Scientist: A phenylalanine sits on a helix at this site of a cyclin N-terminal domain-containing protein from Auriculariales sp. MPI-PUGE-AT-0066, and the binder is a nanobody.

The target is: MKLEYHRLASKLALYLKPIAKYCATFIADLGSSPNSEKLVDYIVWSIRRTRLRAWRGTACGALILLGRLKEQSQIVVGGSVWRSGRRVWILAFMLAGKSLVDNCFDQQAWAEMAKTMMTREMLDRLEREWCRTLDWRLVITEAERSQFSRM

The starting nanobody is: QVQLQESGGGLVQAGGSLRLSCAASGRTFSLLSMGWFRQAPGKEREFVTAINWLGNYTNYADSVKGRFTISRDNAKNTAYLQMNSLKPEDTAVYYCAGRYVLISRSDEEYRYWGQGTQVTVSS

This is the structural model for those sequences.
Amino acid sequence: MKLEYHRLASKLALYLKPIAKYCATFIADLGSSPNSEKLVDYIVWSIRRTRLRAWRGTACGALILLGRLKEQSQIVVGGSVWRSGRRVWILAFMLAGKSLVDNCFDQQAWAEMAKTMMTREMLDRLEREWCRTLDWRLVITEAERSQFSRM
Amino acid sequence: QVQLQESGGGLVQAGGSLRLSCAASGRTFSLLSMGWFRQAPGKEREFVTAINWLGNYTNYADSVKGRFTISRDNAKNTAYLQMNSLKPEDTAVYYCAGRYVLISRSDEEYRYWGQGTQVTVSS
């Protein structure tokens, strides 16, 4: 029983780690922040914590939204937010989750996941700011997600 | 900021081959999807091909399918366009373009552009 639990936990971590490393590298390079094991670990934890059936699509959607935000960067996404890869990740993952998954977590659940990095009020403000920056282009199509089919 | 520079253009006989390169400056090449567009005199710029940032998803204009191959080498920060079986109608200025993550057939979606390289295919 304990051995099987450790094997399952190790298998799950190994399964999620490759995509979490891609996401962490993406975020670090976009924001010029350090790529760290803490960011990779947070990404793995956040995916597991949400238990979304479409977690791969949601993670890919997060990267798509971050790319859209970076292309608008001279307008909006600057300052201290980009220096925290975990803040950047959870905001992008939340927006993608809300865009792709019916009955996604409510805002309090997202705030609880982000509580070590920002207040509920900061989360709400940044969400509105990012939506405005994206000109409310939050839809992530199946064709767009399919470009990640081999992640 | 990303800067793109094409090379490898020139004059070639119909049926010949050329390989274009697009070298990127900056640290984010591995996050960019890369596209090739071309513009003949008096015509609008048109899509040729694109490859996504992971290198595992490509798209080709019908007019070049089977003759052109896009590839990338992230270690060299370079994208390539192998052009085979060239035809006079392939004569154009070829531009490489970049955007984060997704490819698109629309040139309006690409943020970063090279200055272009001339390809001339003679009969």

Colleague: That phenylalanine is the target's F26. Numbering runs sequentially along each chain, with no antibody scheme, and every mutation is in the binder. No binder here has been made or tested, so structures and outcomes alike are computed.

Scientist: How does Y57→F rank against the starting design in predicted binding?

Colleague: Level, so it is not kept. Either ring at this CDR2 position rests against the target's Q147, suggesting the hydroxyl adds little.

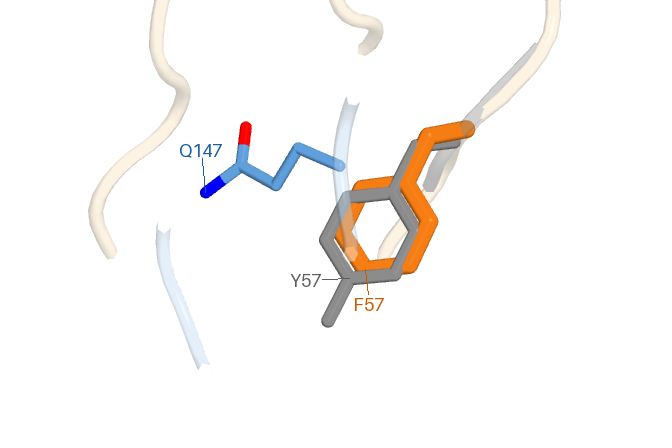
Y57→F beside the target's Q147, with the old side chain gray, the new one orange and target residues blue. Throughout, dashed lines are the polar contacts of just the one model drawn; some don't hold up in repeat predictions, and the text doesn't count them.

Scientist: Give me a call on L54→F: keep, cut or indifferent?

Colleague: Indifferent; predicted binding is flat, and leucine stays. This CDR2 leucine touches the target's Y22 and M151. Phenylalanine retains only Y22, at no evident cost in this design.

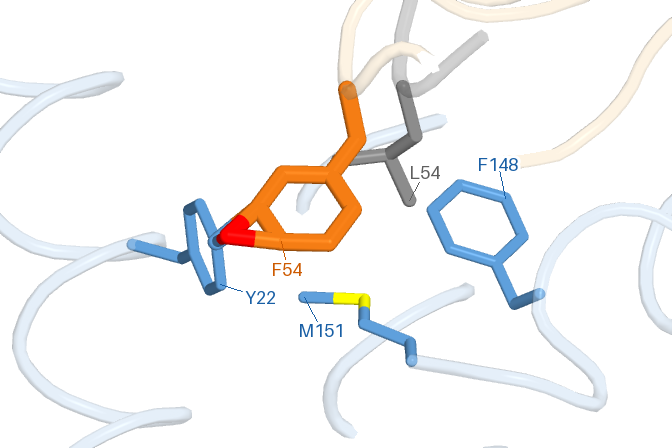
L54→F with the target's Y22, F148 and M151.

Scientist: True or false: Y100→D strengthens predicted binding.

Colleague: False; it is predicted to weaken. This CDR3 tyrosine lies across the target's G67, K70 and E71, and its backbone hydrogen-bonds to E71. The variant cannot be placed reliably, but losing a broad ring and bringing negative charge near E71 could both hurt.

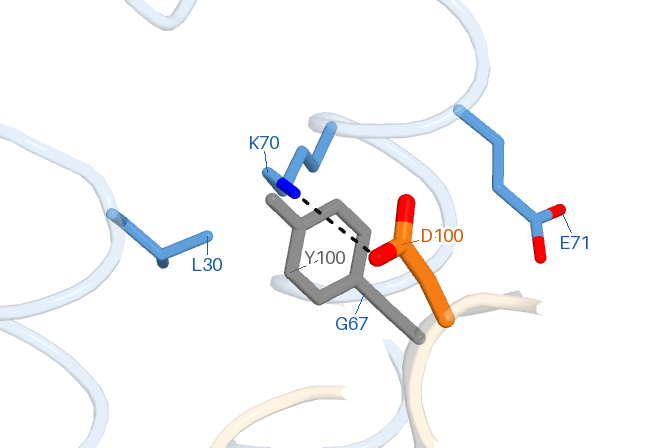
Y100→D with the target's L30, G67, K70 and E71.

Scientist: Does W53→I + V101→Q + L102→Y make the binder less effective?

Colleague: Yes, by prediction. W53 in CDR2 and V101 in CDR3 both meet the target's F26 and F148, with W53 also reaching L63. Binder L102 touches the target's I64, E144 and Q147. Disturbing so much nonpolar packing may be costly, but the new arrangement is uncertain and no single mutation can be blamed.

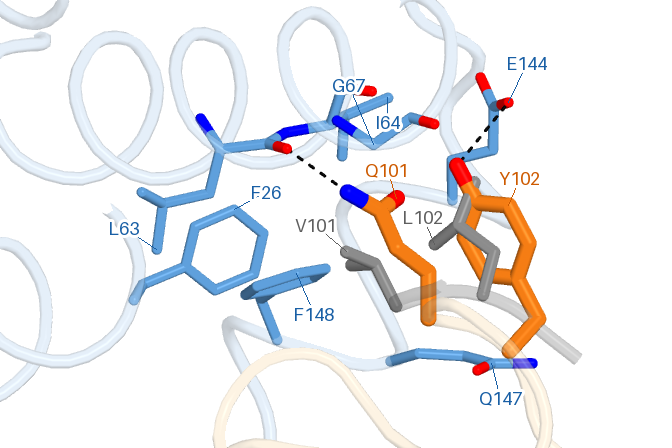
V101→Q and L102→Y with the target's F26, L63, I64, E144, Q147 and F148.

Scientist: Is L102→H alone expected to enhance or reduce affinity?

Colleague: It is expected to reduce it. There is no dependable model of this complex, though a rigid, polar ring may suit the space beside the target's I64 less well than leucine does.

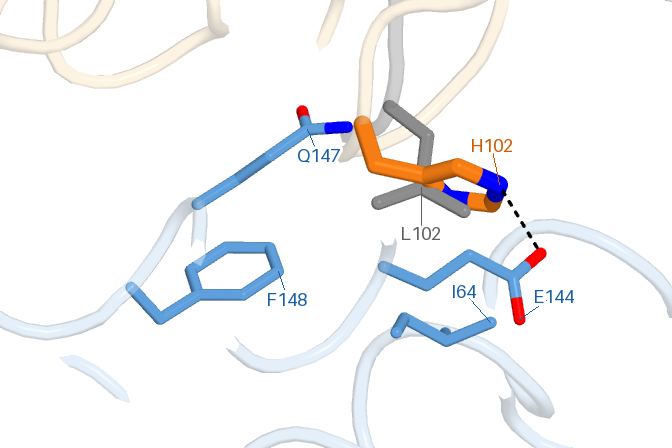
L102→H with the target's I64, E144, Q147 and F148.

Scientist: I wonder whether L31→K makes a weaker binder.

Colleague: Yes, weaker in the prediction. This CDR1 leucine nestles against the target's F26, D29 and L30. Lysine could in principle pair with D29, but its placement is unresolved. I infer that the nonpolar contact is worth more than the charge.

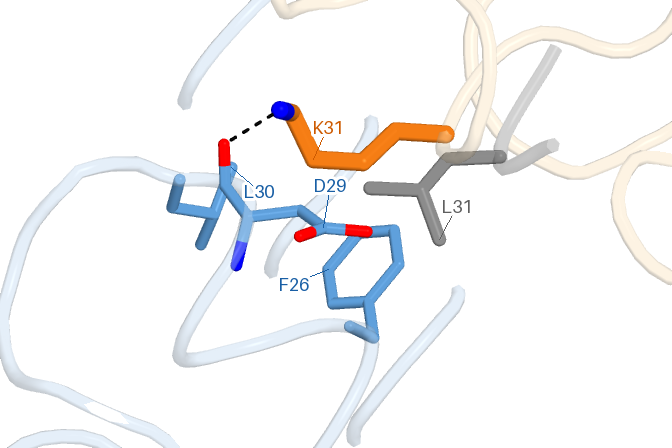
L31→K with the target's F26, D29 and L30.

Scientist: Where does L102→I rank?

Colleague: Far above the starting design in predicted binding, and it becomes the current lead. Isoleucine keeps leucine's contacts with the target's I64, E144 and Q147 and adds F148. The two side chains are the same size but branch differently, so shape probably makes the difference.

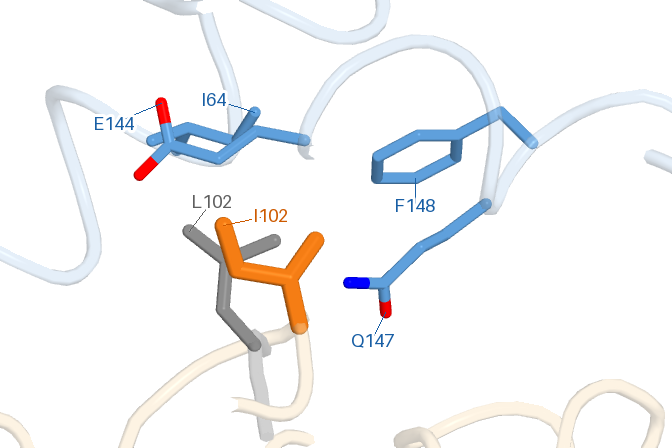
L102→I with the target's I64, E144, Q147 and F148.

Scientist: Keep or cut Y57→T + Y100→M + Y112→I?

Colleague: Cut; predicted binding worsens greatly. These binder tyrosines meet the target at Q147, along G67, K70 and E71, and faintly at E71, respectively. Y100 has the broadest contact, making its loss a suspect, but the mutations come together and leave no trustworthy structure.

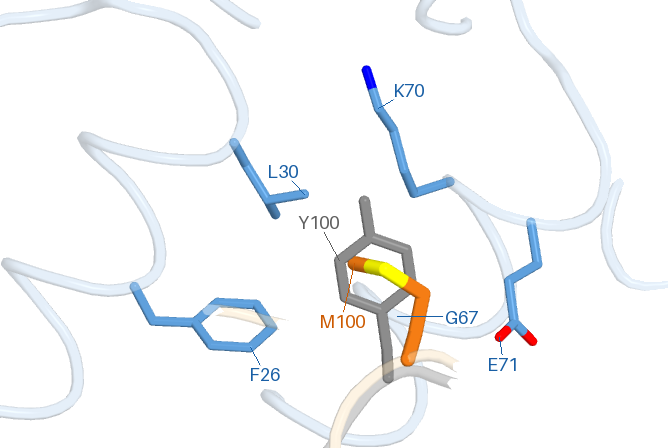
Y100→M with the target's F26, L30, G67, K70 and E71.

Scientist: True or false: V101→M improves predicted binding.

Colleague: False; it gets weaker in the prediction. Methionine keeps valine's contacts with the target's F26 and F148 and reaches L63, while binder Y100 gains the target's L30. However, binder W53 loses L63. The longer chain may be competing for space the tryptophan already uses well.

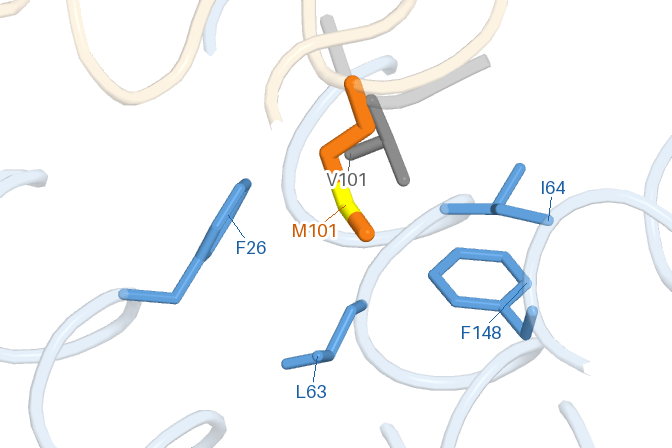
V101→M with the target's F26, L63, I64 and F148.

Scientist: Does L31→G leave the binder less effective?

Colleague: Yes, it is predicted to. Glycine only grazes the target's F26 and D29, where leucine sits snugly. Binder W53 also loses the target's L63 and F148, so the leucine may help hold that ring in place.

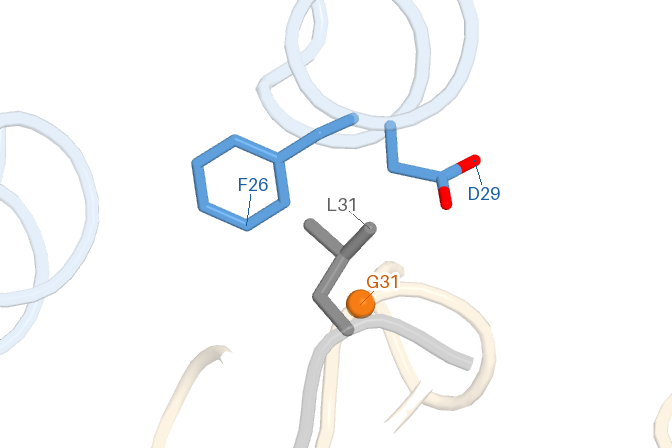
L31→G with the target's F26 and D29.

Scientist: Should R27→S + I103→V + Y112→Q enhance or reduce affinity?

Colleague: The expectation is a reduction. R27 in CDR1 brushes the target's D29 and G31, and binder Y112 brushes E71; neither replacement holds a lasting contact. Valine preserves the backbone hydrogen bond from binder position 103 to the target's Q147. Such small changes in contact do not clearly explain the loss.

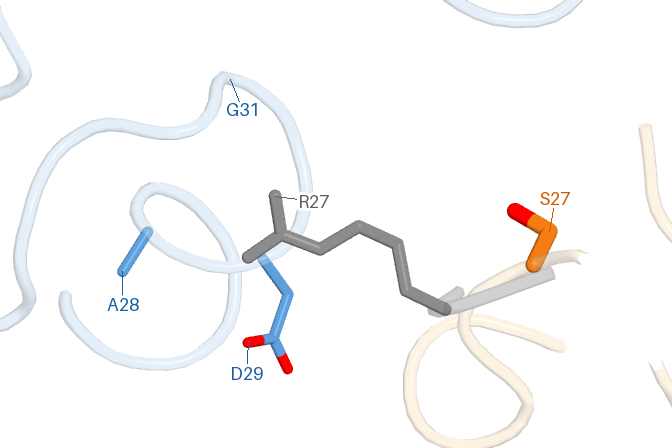
R27→S with the target's A28, D29 and G31.

Scientist: Would L31→W + I102→L + Y112→L make a weaker binder?

Colleague: Yes, much weaker by prediction, with no settled binding position. It reverses the favorable step at binder position 102, puts a bulky ring where leucine meets the target's F26 and D29, and removes the tyrosine near E71. Their shares cannot be separated.

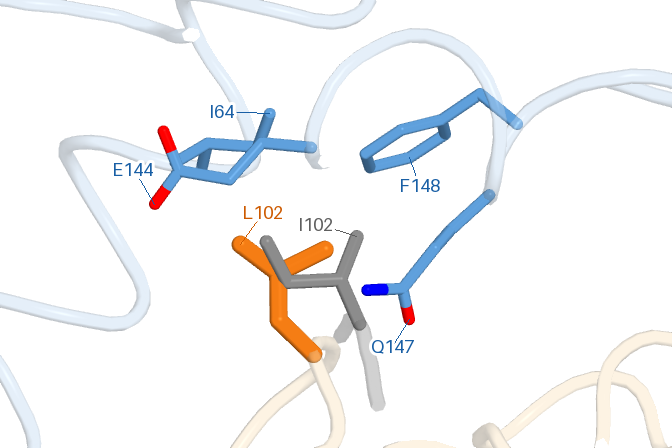
I102→L with the target's I64, E144, Q147 and F148.

Scientist: How does R99→L + Y100→E + Y112→I compare with the current lead?

Colleague: Far below it in predicted binding. All three original CDR3 residues touch the target's E71, Y100 most firmly. Removing a positive charge and adding a negative one beside that glutamate looks unfavorable, echoing Y100→D, though the variant's contacts cannot be read reliably.

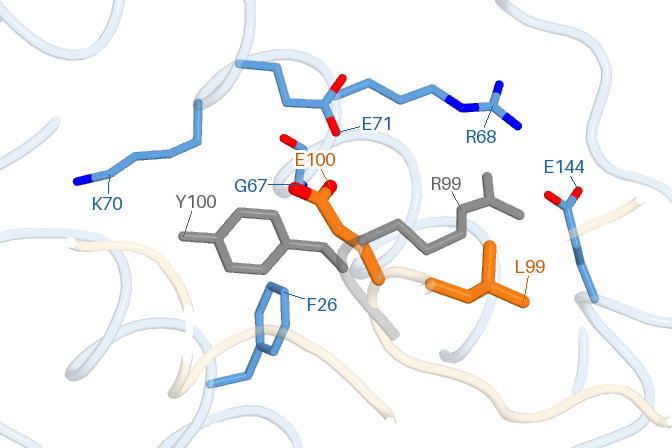
Y100→E and R99→L with the target's G67, R68, K70, E71 and E144.

Scientist: What is your call on N56→D + Y57→F + R111→P?

Colleague: Keep; predicted binding improves, and all three join the current lead. N56 in CDR2 only skims the target's Q147, R150 and M151, whereas aspartate hydrogen-bonds to S149 and forms a salt bridge with R150. Binder F57 stays against Q147. Proline at binder position 111 retains contact with the target's E71 but loses arginine's hydrogen bond to its backbone. The aspartate is a plausible source of the gain, but it is not isolated.

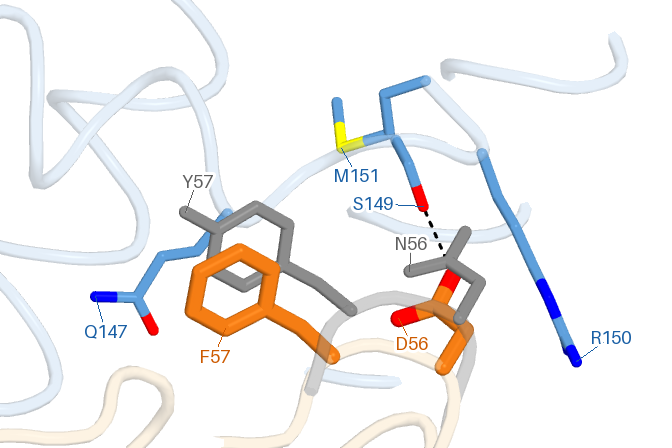
N56→D and Y57→F with the target's Q147, S149, R150 and M151.

Scientist: True or false: L31→R + W53→Y + F57→L strengthens predicted binding.

Colleague: False; it is predicted to be far weaker. Binder L31 and W53 flank the target's F26, and binder F57 covers Q147. Adding charge and shrinking both rings may undo that packing, although the variant's position is too uncertain to say which matters most.

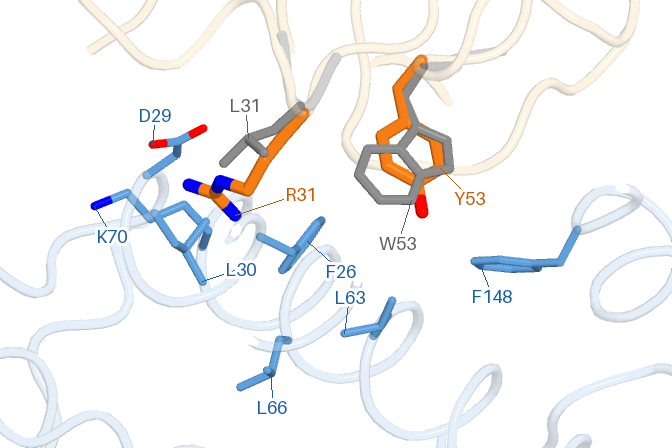
L31→R and W53→Y, laid onto the earlier design's pose, with the target's F26, D29, L30, L63 and F148.

Scientist: Does I102→A make the binder less effective?

Colleague: No, it is predicted to be more effective and becomes the current lead. Alanine keeps the target's I64 and E144 but gives up Q147 and F148. Meanwhile in CDR2, N52 gains the target's F148 and L54 gains M151. Binder D56 loses its salt bridge with R150 but adds a hydrogen bond to the backbone of S149. A smaller side chain may let CDR2 settle closer. Since isoleucine outranks leucine at equal size, fit seems to matter as well as volume.

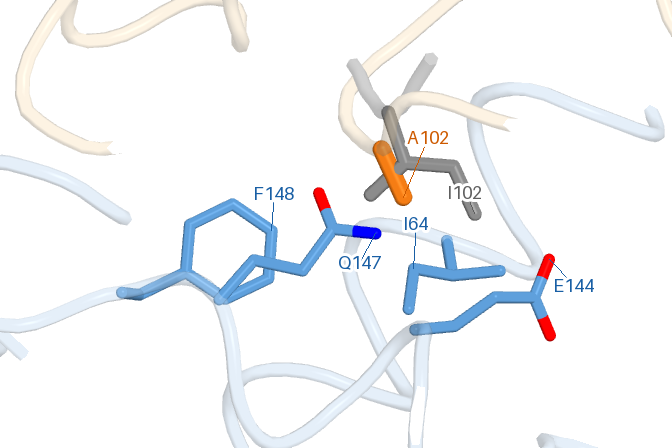
I102→A with the target's I64, E144, Q147 and F148.

Scientist: On this background, is L54→F expected to enhance or reduce affinity?

Colleague: It is expected to reduce it sharply, despite being neutral earlier. Phenylalanine again keeps the target's Y22 and loses M151. Now, though, binder N52 also loses F148, and binder D56 loses its hydrogen bonds to the backbone of S149 and R150. The ring seems to disrupt a close CDR2 fit that the starting design lacks.

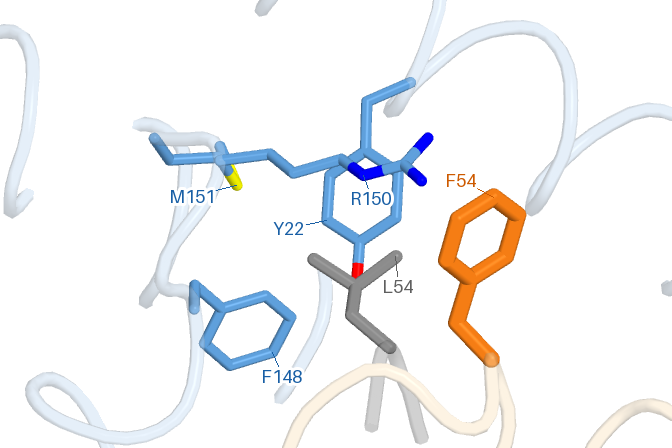
L54→F with the target's Y22, F148, R150 and M151.

Scientist: Does F29→T + L54→F + A102→L give a weaker binder?

Colleague: Yes, far weaker in the prediction. Neither residue at CDR1 position 29 holds onto the target, although its neighbors T28 and S30 gain contacts. Binder F54 trades the target's M151 for R150, and binder L102 regains Q147. Yet binder N52 and W53 both lose F148, and W53 loses L63 too. L54→F is costly enough alone that the other mutations' effects remain unclear.

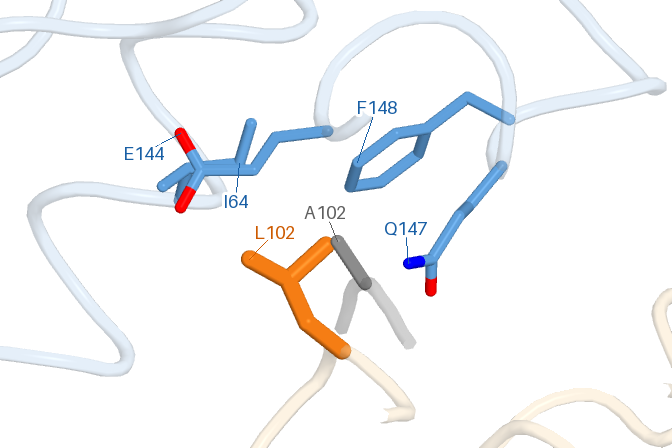
A102→L with the target's I64, E144, Q147 and F148.

Scientist: Which design comes out best overall?

Colleague: The one carrying N56→D + Y57→F + L102→A + R111→P. Its predicted binding is far better than the starting design's, with moderate confidence in the modelled interface.

Its sequence is: QVQLQESGGGLVQAGGSLRLSCAASGRTFSLLSMGWFRQAPGKEREFVTAINWLGDFTNYADSVKGRFTISRDNAKNTAYLQMNSLKPEDTAVYYCAGRYVAISRSDEEYPYWGQGTQVTVSS

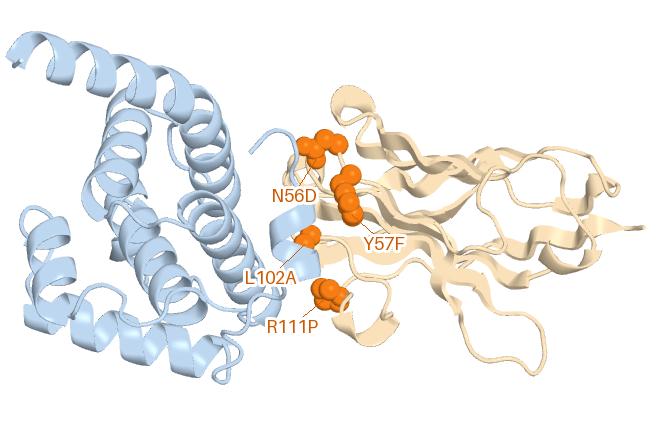
The whole final complex, with the target pale blue, the binder pale orange and side chains that differ from the start as orange spheres.

Scientist: So what does this target want from a binder?

Colleague: The predictions favor closely fitted nonpolar side chains around the target's F26, L63 and F148: leucine at binder position 31, tryptophan at 53 and valine at 101. Tyrosine at 100 spans the target's G67, K70 and E71. At binder position 102, facing I64 and E144, alanine does best, followed by isoleucine.

Along the target's end loop, they favor binder L54 against Y22 and M151, and D56 hydrogen-bonding to S149 and R150, though that aspartate only appears in combination. Either phenylalanine or tyrosine serves at binder position 57. Binder N52 and I103 also hydrogen-bond to the target's Q147.

They disfavor lysine or glycine at binder position 31, an acid at 100, methionine at 101, histidine at 102, and phenylalanine at 54 once CDR2 fits closely. An added contact appears to help only if the neighboring residues keep their fit.